Reshaping a nanobody against a ubiquitin-like domain protein

The starting design is a nanobody that lays its CDR2 and CDR3 loops, along with part of its framework, against a ubiquitin-like domain-containing protein from Saliceae. All structures and binding outcomes here come from computer prediction rather than experiment.

The target, possibly one domain of the full protein: MQVKISFNDKELEVEVEENATVLGLKQRLHDKFSLQPLAQELEFDGFILQNHGKTLRSYHIGNNAKIVLRELFGISIHVVKQDKDGEPPHNFKIGRNIKKNKINSP

The starting nanobody: QVQLQESGGGLVQPGGSLRLSCIASGRTLDTFDVGWFRQVPGKERTFVSGIFSDINTAYYVNSVKGRFTISRDRAKNTVYLQMNSLKPEDTAVYYCAAVNLRLGEQYWGQGTQVTVSS

The predicted pose of the binder on its target:
């Protein structure tokens, strides 16, 4: 089946196995676009695909589904370098609370 | 509320070995995907290795495959990077980072220097 990957204002069609897992999709995206699976956040219909062993079908992801891809760590590295005074910008779903050199006091 | 602390860096000869540790305090790393990144001065951080929270799958950049091994010790709340057959090209500051996808949280350690030279 094909899925539509939204990444950096670009929409890409990617073929996956009908029984593909979340990890299988992340590996496919790494093979096509050199984006490390650990550095991928996938979102479908407002939900984060957090269970790597689960199938796309178990998330109700079918043919032509639109999946949002965000880069972890790489986006955080750029954001952290730009935000020298504290917390990263909250406008990213994954980067919404990057805690660098912070100590929370009760 | 996770604090990450790297240790185990240092100066080593080519062909030598080091073991880096990433120790977490505040909360367990059990629900975090954990990775090692490295940075050479004047360049961006690059991925080295990672391990997922929900599956025991390790991932490596091609240049370290067969030389580096990532592992997790849940009892010690620690992730290790065993680095063998070290090369001058491995010289960098090594950072550990952790992400919890469910909670949308990311944390970085302070880094530990690894220097491989004669």
């Amino acid at each position: 089946m094909q899925v539509k990957i939204s990444f950096n204002d670009k929409e890409l069609e990617v073929e996956v196995e009908e029984n593909a897992t979340v990890l299988g999709l992340k590996q496919r995206l790494h093979d096509k676009f050199s984006l490390q699976p650990l550095a991928q956040e996938l979102e479908f219909d407002g939900f984060i695909l957090q269970n790597h062993g689960k199938t796309l079908r178990s998330y109700h992801i079918g043919n032509n589904a639109k999946i949002v891809l965000r880069e972890l760590f790489g986006i955080s590295i750029h954001v952290v370098k730009q935000d020298k005074d504290g917390e990263p910008p909250h406008n990213f779903k994954i980067g919404r609370n990057i805690k660098k050199n912070k100590i929370n006091s009760p | 509320q996770v604090q990450l602390q790297e240790s185990g860096g240092g100066l080593v000869q080519p062909g030598g070995s080091l073991r880096l540790s990433c120790i977490a305090s505040g909360r367990t790393l059990d629900t975090f995907d954990v990775g090692w990144f490295r940075q050479v001065p004047g360049k961006e951080r690059t991925f080295v290795s990672g391990i997922f929270s929900d599956i025991n799958t390790a991932y490596y950049v091609n240049s370290v495959k067969g030389r580096f091994t990532i592992s997790r010790d849940r009892a010690k709340n620690t992730v290790y990077l065993q680095m063998n057959s070290l090369k001058p090209e491995d010289t960098a500051v090594y950072y550990c980072a952790a992400v919890n996808l469910r909670l949308g949280e990311q944390y970085w350690g302070q880094g530990t220097q690894v220097t491989v030279s004669s």

Numbering runs sequentially along each chain, without an antibody scheme. In CDR2, F52 nestles among target L23, P37 and L38, which lie in helices, and the loop residue H52. Binder I55 also meets target L23 and H52, while binder D54 hydrogen-bonds to that histidine. Framework F37 and W108 join CDR3 A97 and V99 around F73, in another target loop. Each round alters the working design, meaning the best one so far.

What happens with I55L/L101F, in CDR2 and CDR3? Computed binding drops sharply. Binder I55 lies against target L23 and H52, and binder L101 against target E41 and Q50, but the variant finds no dependable pose. Either the altered branching or the larger ring may fit poorly, and the starting design stays.

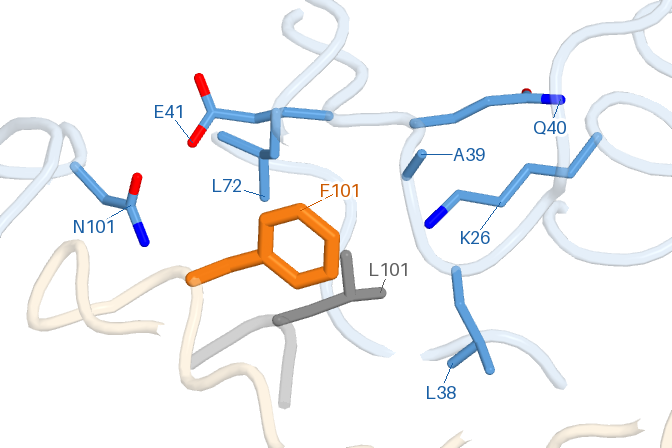
L101F near target L38, E41 and L72, with the old side chain gray, the new one orange and target residues blue. These views use one predicted model apiece and draw its polar contacts as dashes; only those that persist from model to model count as bonds in the text.

How does the CDR3 pair R102L/Q106A fare? Predicted affinity is lower, so neither swap is kept. Leucine touches target Q50 as arginine does. Alanine gives up the glutamine's hydrogen bond to the target F73 backbone and its contact with I94, pairing backbones with target F92 in a shifted pose. Contacts gained elsewhere apparently fail to compensate.

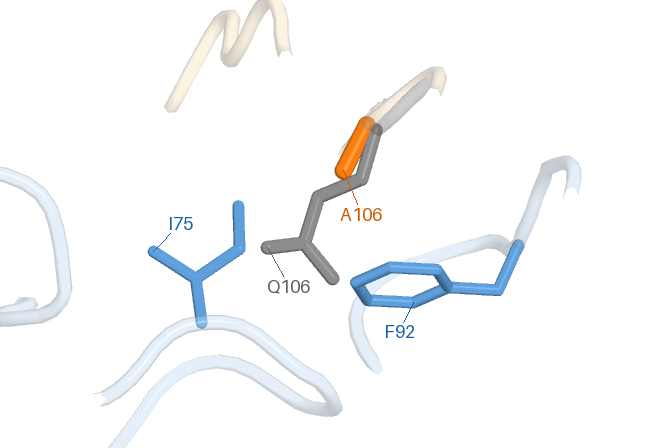
Q106A beside target I75 and F92, with the old binder laid onto the new pose.

What does Y59F/Q106Y do? Computed binding is essentially unchanged, and the starting design remains. Without its hydroxyl, CDR2 residue 59 loses a hydrogen bond to target H30 and rests on L23 and P37 as the binder moves. Tyrosine at 106 lies against target L72 and F73 but drops the bond to the F73 backbone. Added nonpolar contact may roughly balance the lost bonds.

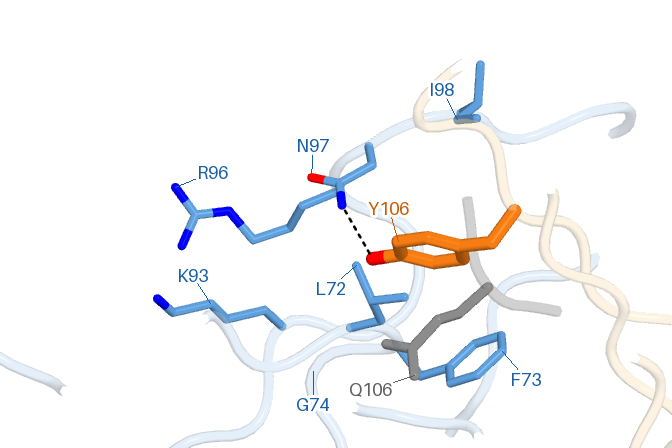
Q106Y with target L72, F73 and G74.

And V99M/E105D, both in CDR3? The pair is predicted to impair binding and is set aside. Binder V99 sits against target L72 and F73, whereas binder E105 has no consistent partner. The variant cannot be placed reliably, so crowding by the longer methionine is only a possibility.

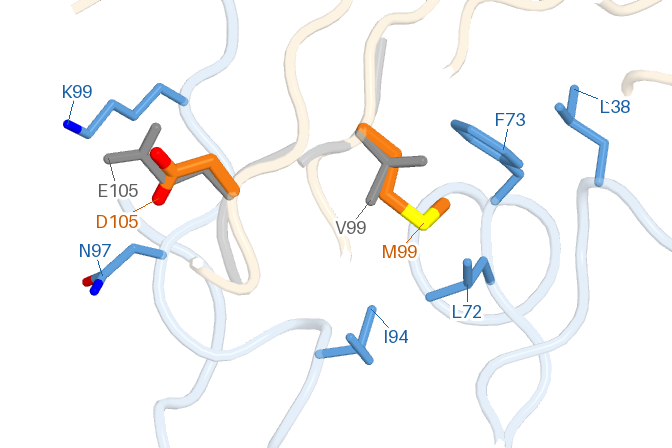
V99M/E105D laid onto the earlier pose, near target L38, L72, F73 and I94.

What comes of G50N/F52I in CDR2? Predicted affinity is far lower, and the swaps are dropped. Isoleucine removes the ring that spans target L23, P37, L38 and H52, while asparagine adds a polar side chain where glycine grazes L38. Either could explain why no convincing complex emerges.

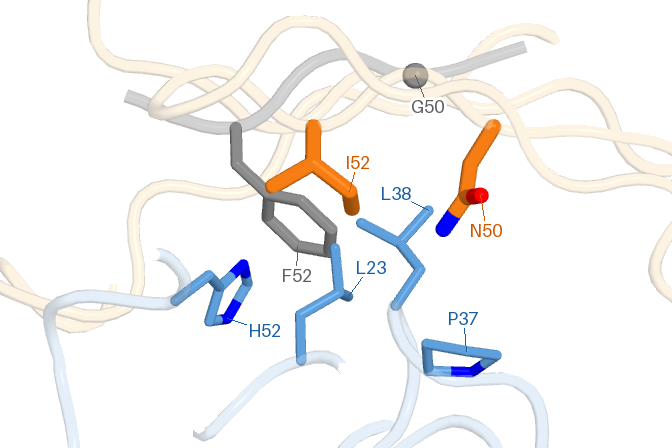
G50N/F52I among target L23, P37, L38 and H52.

How about D33R/G104L, in CDR1 and CDR3? Computed binding goes down steeply, leaving the working design as it is. Binder D33 rests on target L38, and binder G104 skims target K93, I94, R96 and N97. Both replacements are much larger, and one reverses a charge, but without a trustworthy pose the cause stays open.

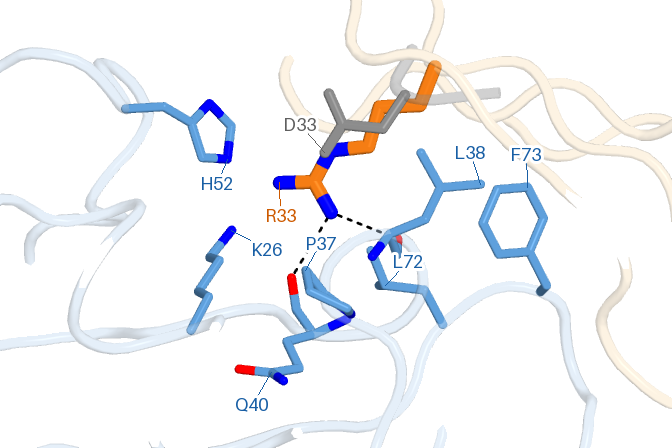
D33R near target K26, L38, H52 and L72.

What follows from T57V/Q106A? This pair is predicted to impair binding severely and is discarded. CDR2 T57 only brushes target L23, and alanine again removes the side chain that bonds to the target F73 backbone. No clear pose results. Both variants carrying Q106A do poorly, though neither isolates it.

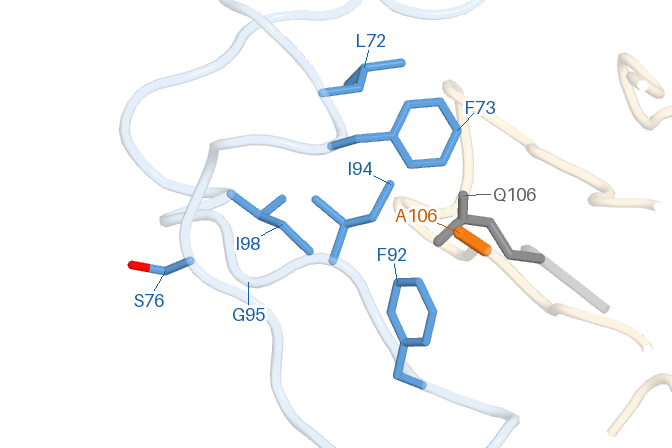
Q106A with target L72, F73, F92 and I94.

What about R102A/Q106K? Computed binding goes up, and both swaps enter the working design. Alanine nearly withdraws from target Q50, while lysine lies along target L72, whose nonpolar side chain may suit its long carbon stem. The binder shifts, bringing framework F37 onto target I75 and framework E44 into hydrogen bonds with target S76. The gain may lie in this overall reseating.

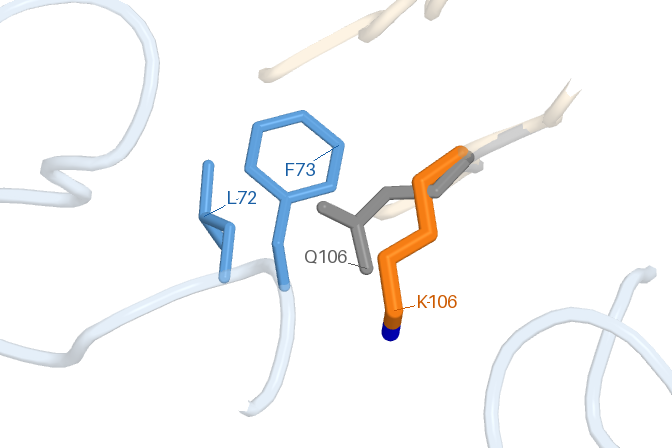
Q106K beside target L72 and F73, with the old binder laid onto the new pose.

Where does T57V/K106E lead? Predicted affinity falls, so binder T57 and K106 stay. Valine keeps the threonine's contact with target L23. Glutamate leaves target L72 for F73 and bonds to its backbone, while binder E44 loses its bond to the target S76 backbone. Regaining a bond to F73 is evidently not enough in this pairing.

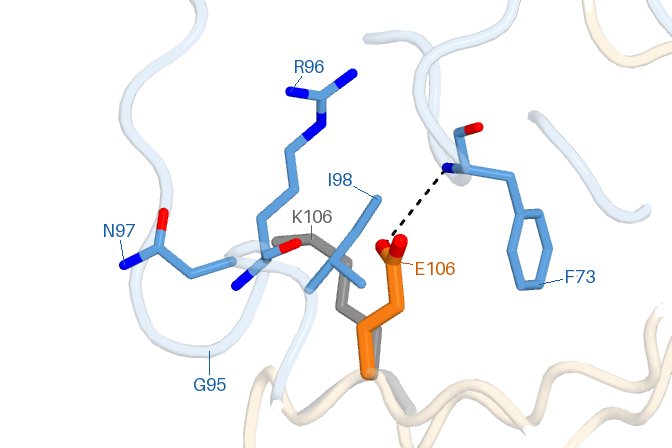
K106E near target F73, R96 and N97, with the old binder laid onto the new pose.

What is the effect of Y59F/Y107L? Predicted affinity is higher, and the pair is carried forward. Binder residue 59 gives up hydrogen bonds to target H30 and Q36 and, in an adjusted pose, lies on L23 and P37, nonpolar partners that plausibly suit phenylalanine. CDR3 residue 107 has no lasting contact before or after, though it could act indirectly.

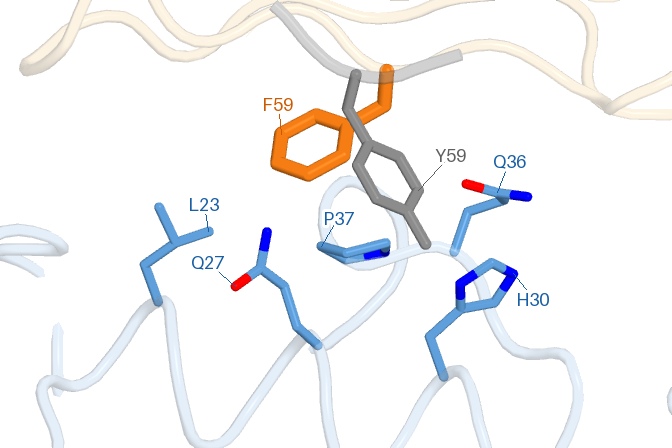
Y59F among target L23, H30, Q36 and P37.

How does the design respond to D33M/D54S? Computed binding falls a long way, and neither swap survives. Binder D33 now only grazes target L38 and H52, but binder D54 bonds to both the backbone and side chain of H52. Disturbing that grip while adding bulk nearby may be why the variant has no reliable placement.

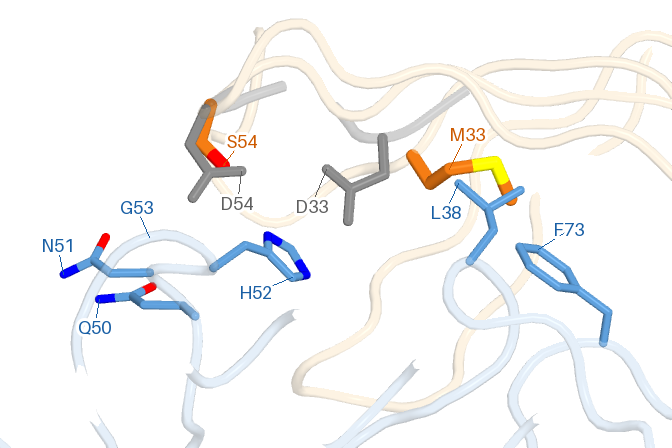
D33M/D54S laid onto the earlier pose, near target L38, N51 and H52.

What does D33Y/L101V bring? It is predicted to impair binding and is left behind. Tyrosine reaches target L38, H52 and L72 and hydrogen-bonds to H52. Valine keeps target Q50 but trades the strand residue E41 for I48 and L72 as the pose moves. These contacts look richer, so they do not readily explain the decline.

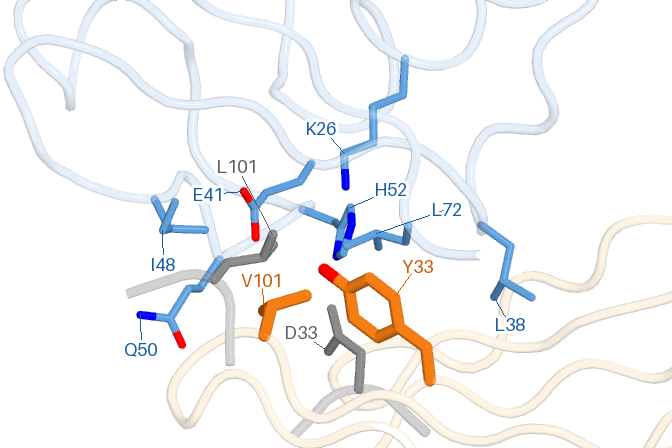
D33Y/L101V with target L38, E41, I48, Q50, H52 and L72.

And D30S/F59Y, which restores the CDR2 tyrosine? Computed binding goes down, so the working design holds. CDR1 residue 30 has no regular target partner in either form. The tyrosine keeps target P37 but loses L23 without recovering its earlier hydrogen bonds, which suggests that phenylalanine suits this patch better.

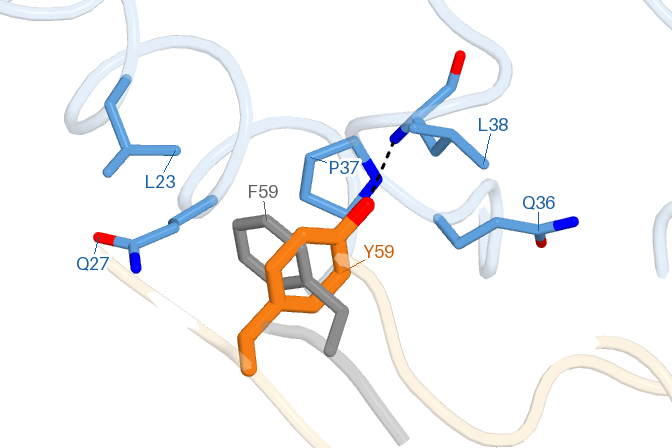
F59Y beside target L23, Q36 and P37.

What happens when CDR2 takes I51L/F52R? Predicted affinity is much lower, and the pair is rejected. Binder I51 hardly reaches target L38, so suspicion falls on the charged arginine replacing a ring in largely nonpolar surroundings. As in the earlier round that replaces binder F52, no dependable pose appears.

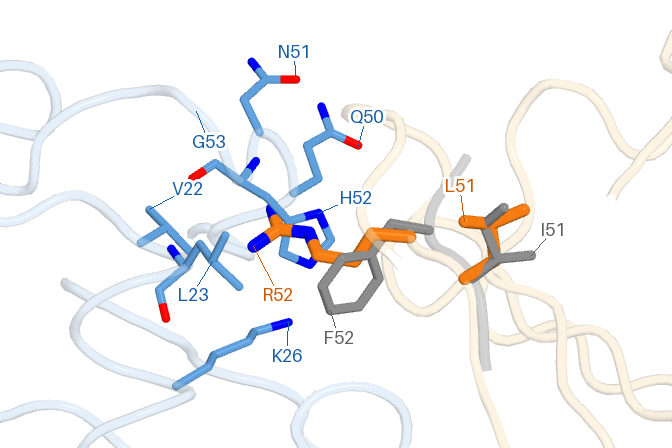
I51L/F52R laid onto the earlier pose, near target L23, K26 and H52.

How does D54S/K106G turn out? Computed binding declines, and the swaps are not adopted. Serine preserves the hydrogen bonds to target H52 but leans on N51 instead. Glycine loses the lysine's contact and backbone bond with target L72, and CDR3 settles against target N91, F92 and I94. As with alanine in R102L/Q106A, a small residue at 106 accompanies a move toward F92 that seems unhelpful.

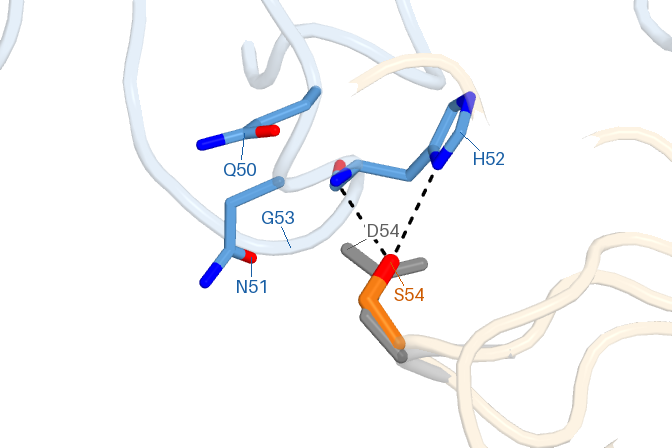
D54S with target N51, H52 and G53, the old binder laid onto the new pose.

What results from D54F/L101V? The pair is predicted to impair binding greatly and goes no further. The phenylalanine ring cannot make the aspartate's hydrogen bonds to target H52 and lies on N51 in a shifted pose. Valine again exchanges target E41 for I48. Losing the hold on H52 is a likely cause, though valine may contribute.

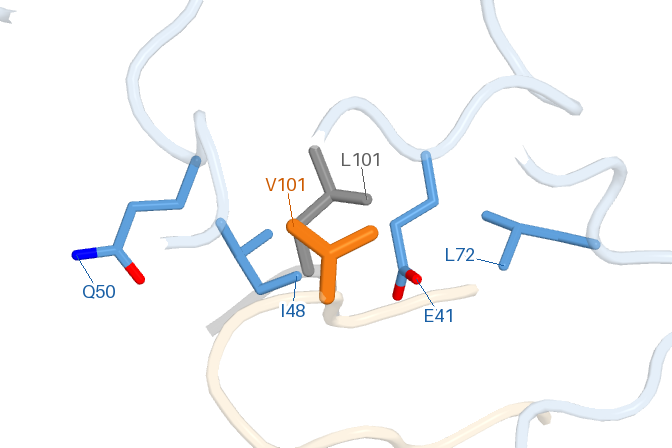
L101V near target E41, I48 and Q50, with the old binder laid onto the new pose.

What about N56P/A58T in CDR2? It is predicted to improve binding, and both swaps join the working design. The pose shifts, yet neither position touches the target consistently before or after, so contacts offer no explanation. Proline restricts the backbone and threonine favors extended conformations, which might steady the neighboring binder residues.

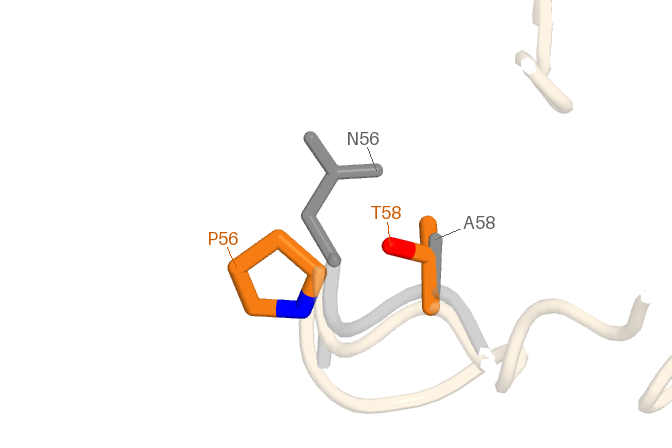
N56P/A58T with the old binder laid onto the new pose and no target residue close enough to draw.

How does D33S/G50M compare? Predicted affinity is lower, and the working design stands. Serine only skims target L38, while methionine reaches onto P37 and L38. As the binder shifts, its F52 loses target L38 and its F37 loses target F73, so the added bulk may displace more useful contacts than it creates.

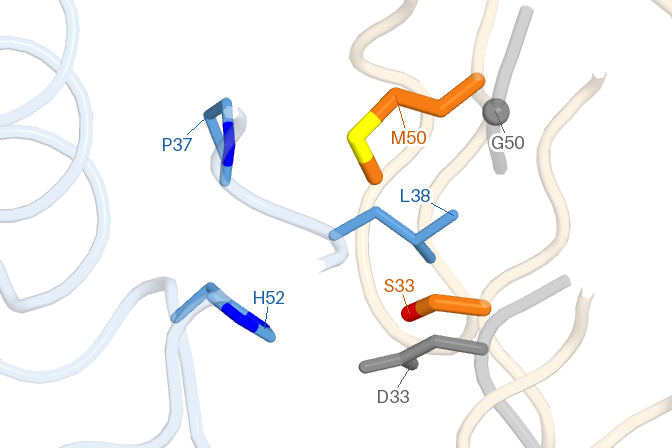
D33S/G50M beside target P37, L38 and H52.

Which design comes out best? It combines R102A/Q106K, Y59F/Y107L and N56P/A58T. Its predicted affinity is far higher than that of the starting design, and its interface is modelled with confidence.

Its sequence: QVQLQESGGGLVQPGGSLRLSCIASGRTLDTFDVGWFRQVPGKERTFVSGIFSDIPTTFYVNSVKGRFTISRDRAKNTVYLQMNSLKPEDTAVYYCAAVNLALGEKLWGQGTQVTVSS

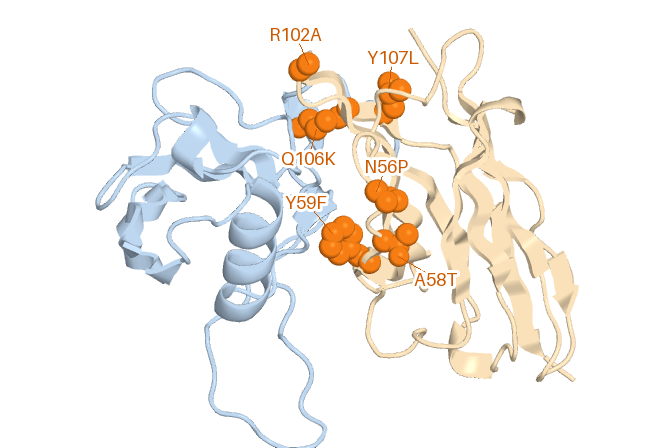
The whole final complex, with the target pale blue, the binder pale orange and side chains that differ from the start as orange spheres.

What does this target want from a binder? The predictions favor nonpolar cover for target L23, P37 and L38, supplied by aromatic F52 and F59 and branched I55 in the binder. Binder T57 adds contact with target L23, and framework F47 meets target Q36. Target H52 appears to want a short hydrogen-bonding partner at binder position 54, with aspartate faring best.

Around target L72, F73 and I75, the predictions favor a hydrophobic cluster of binder F37, A97, V99 and W108, with a long side chain at 106, preferably lysine, reaching L72. Leucine at binder 101 maintains contact with target E41 and Q50. Binder P56, T58, A102 and L107 accompany predicted gains despite little or no direct contact.

The predictions argue against replacing binder F52 or D54, enlarging G50, adding bulk at 33, or trimming 106 to alanine or glycine. Since the swaps all come in pairs, these preferences are inferences, but together they favor preserving the fit at both nonpolar patches and at target H52 over simply adding contacts.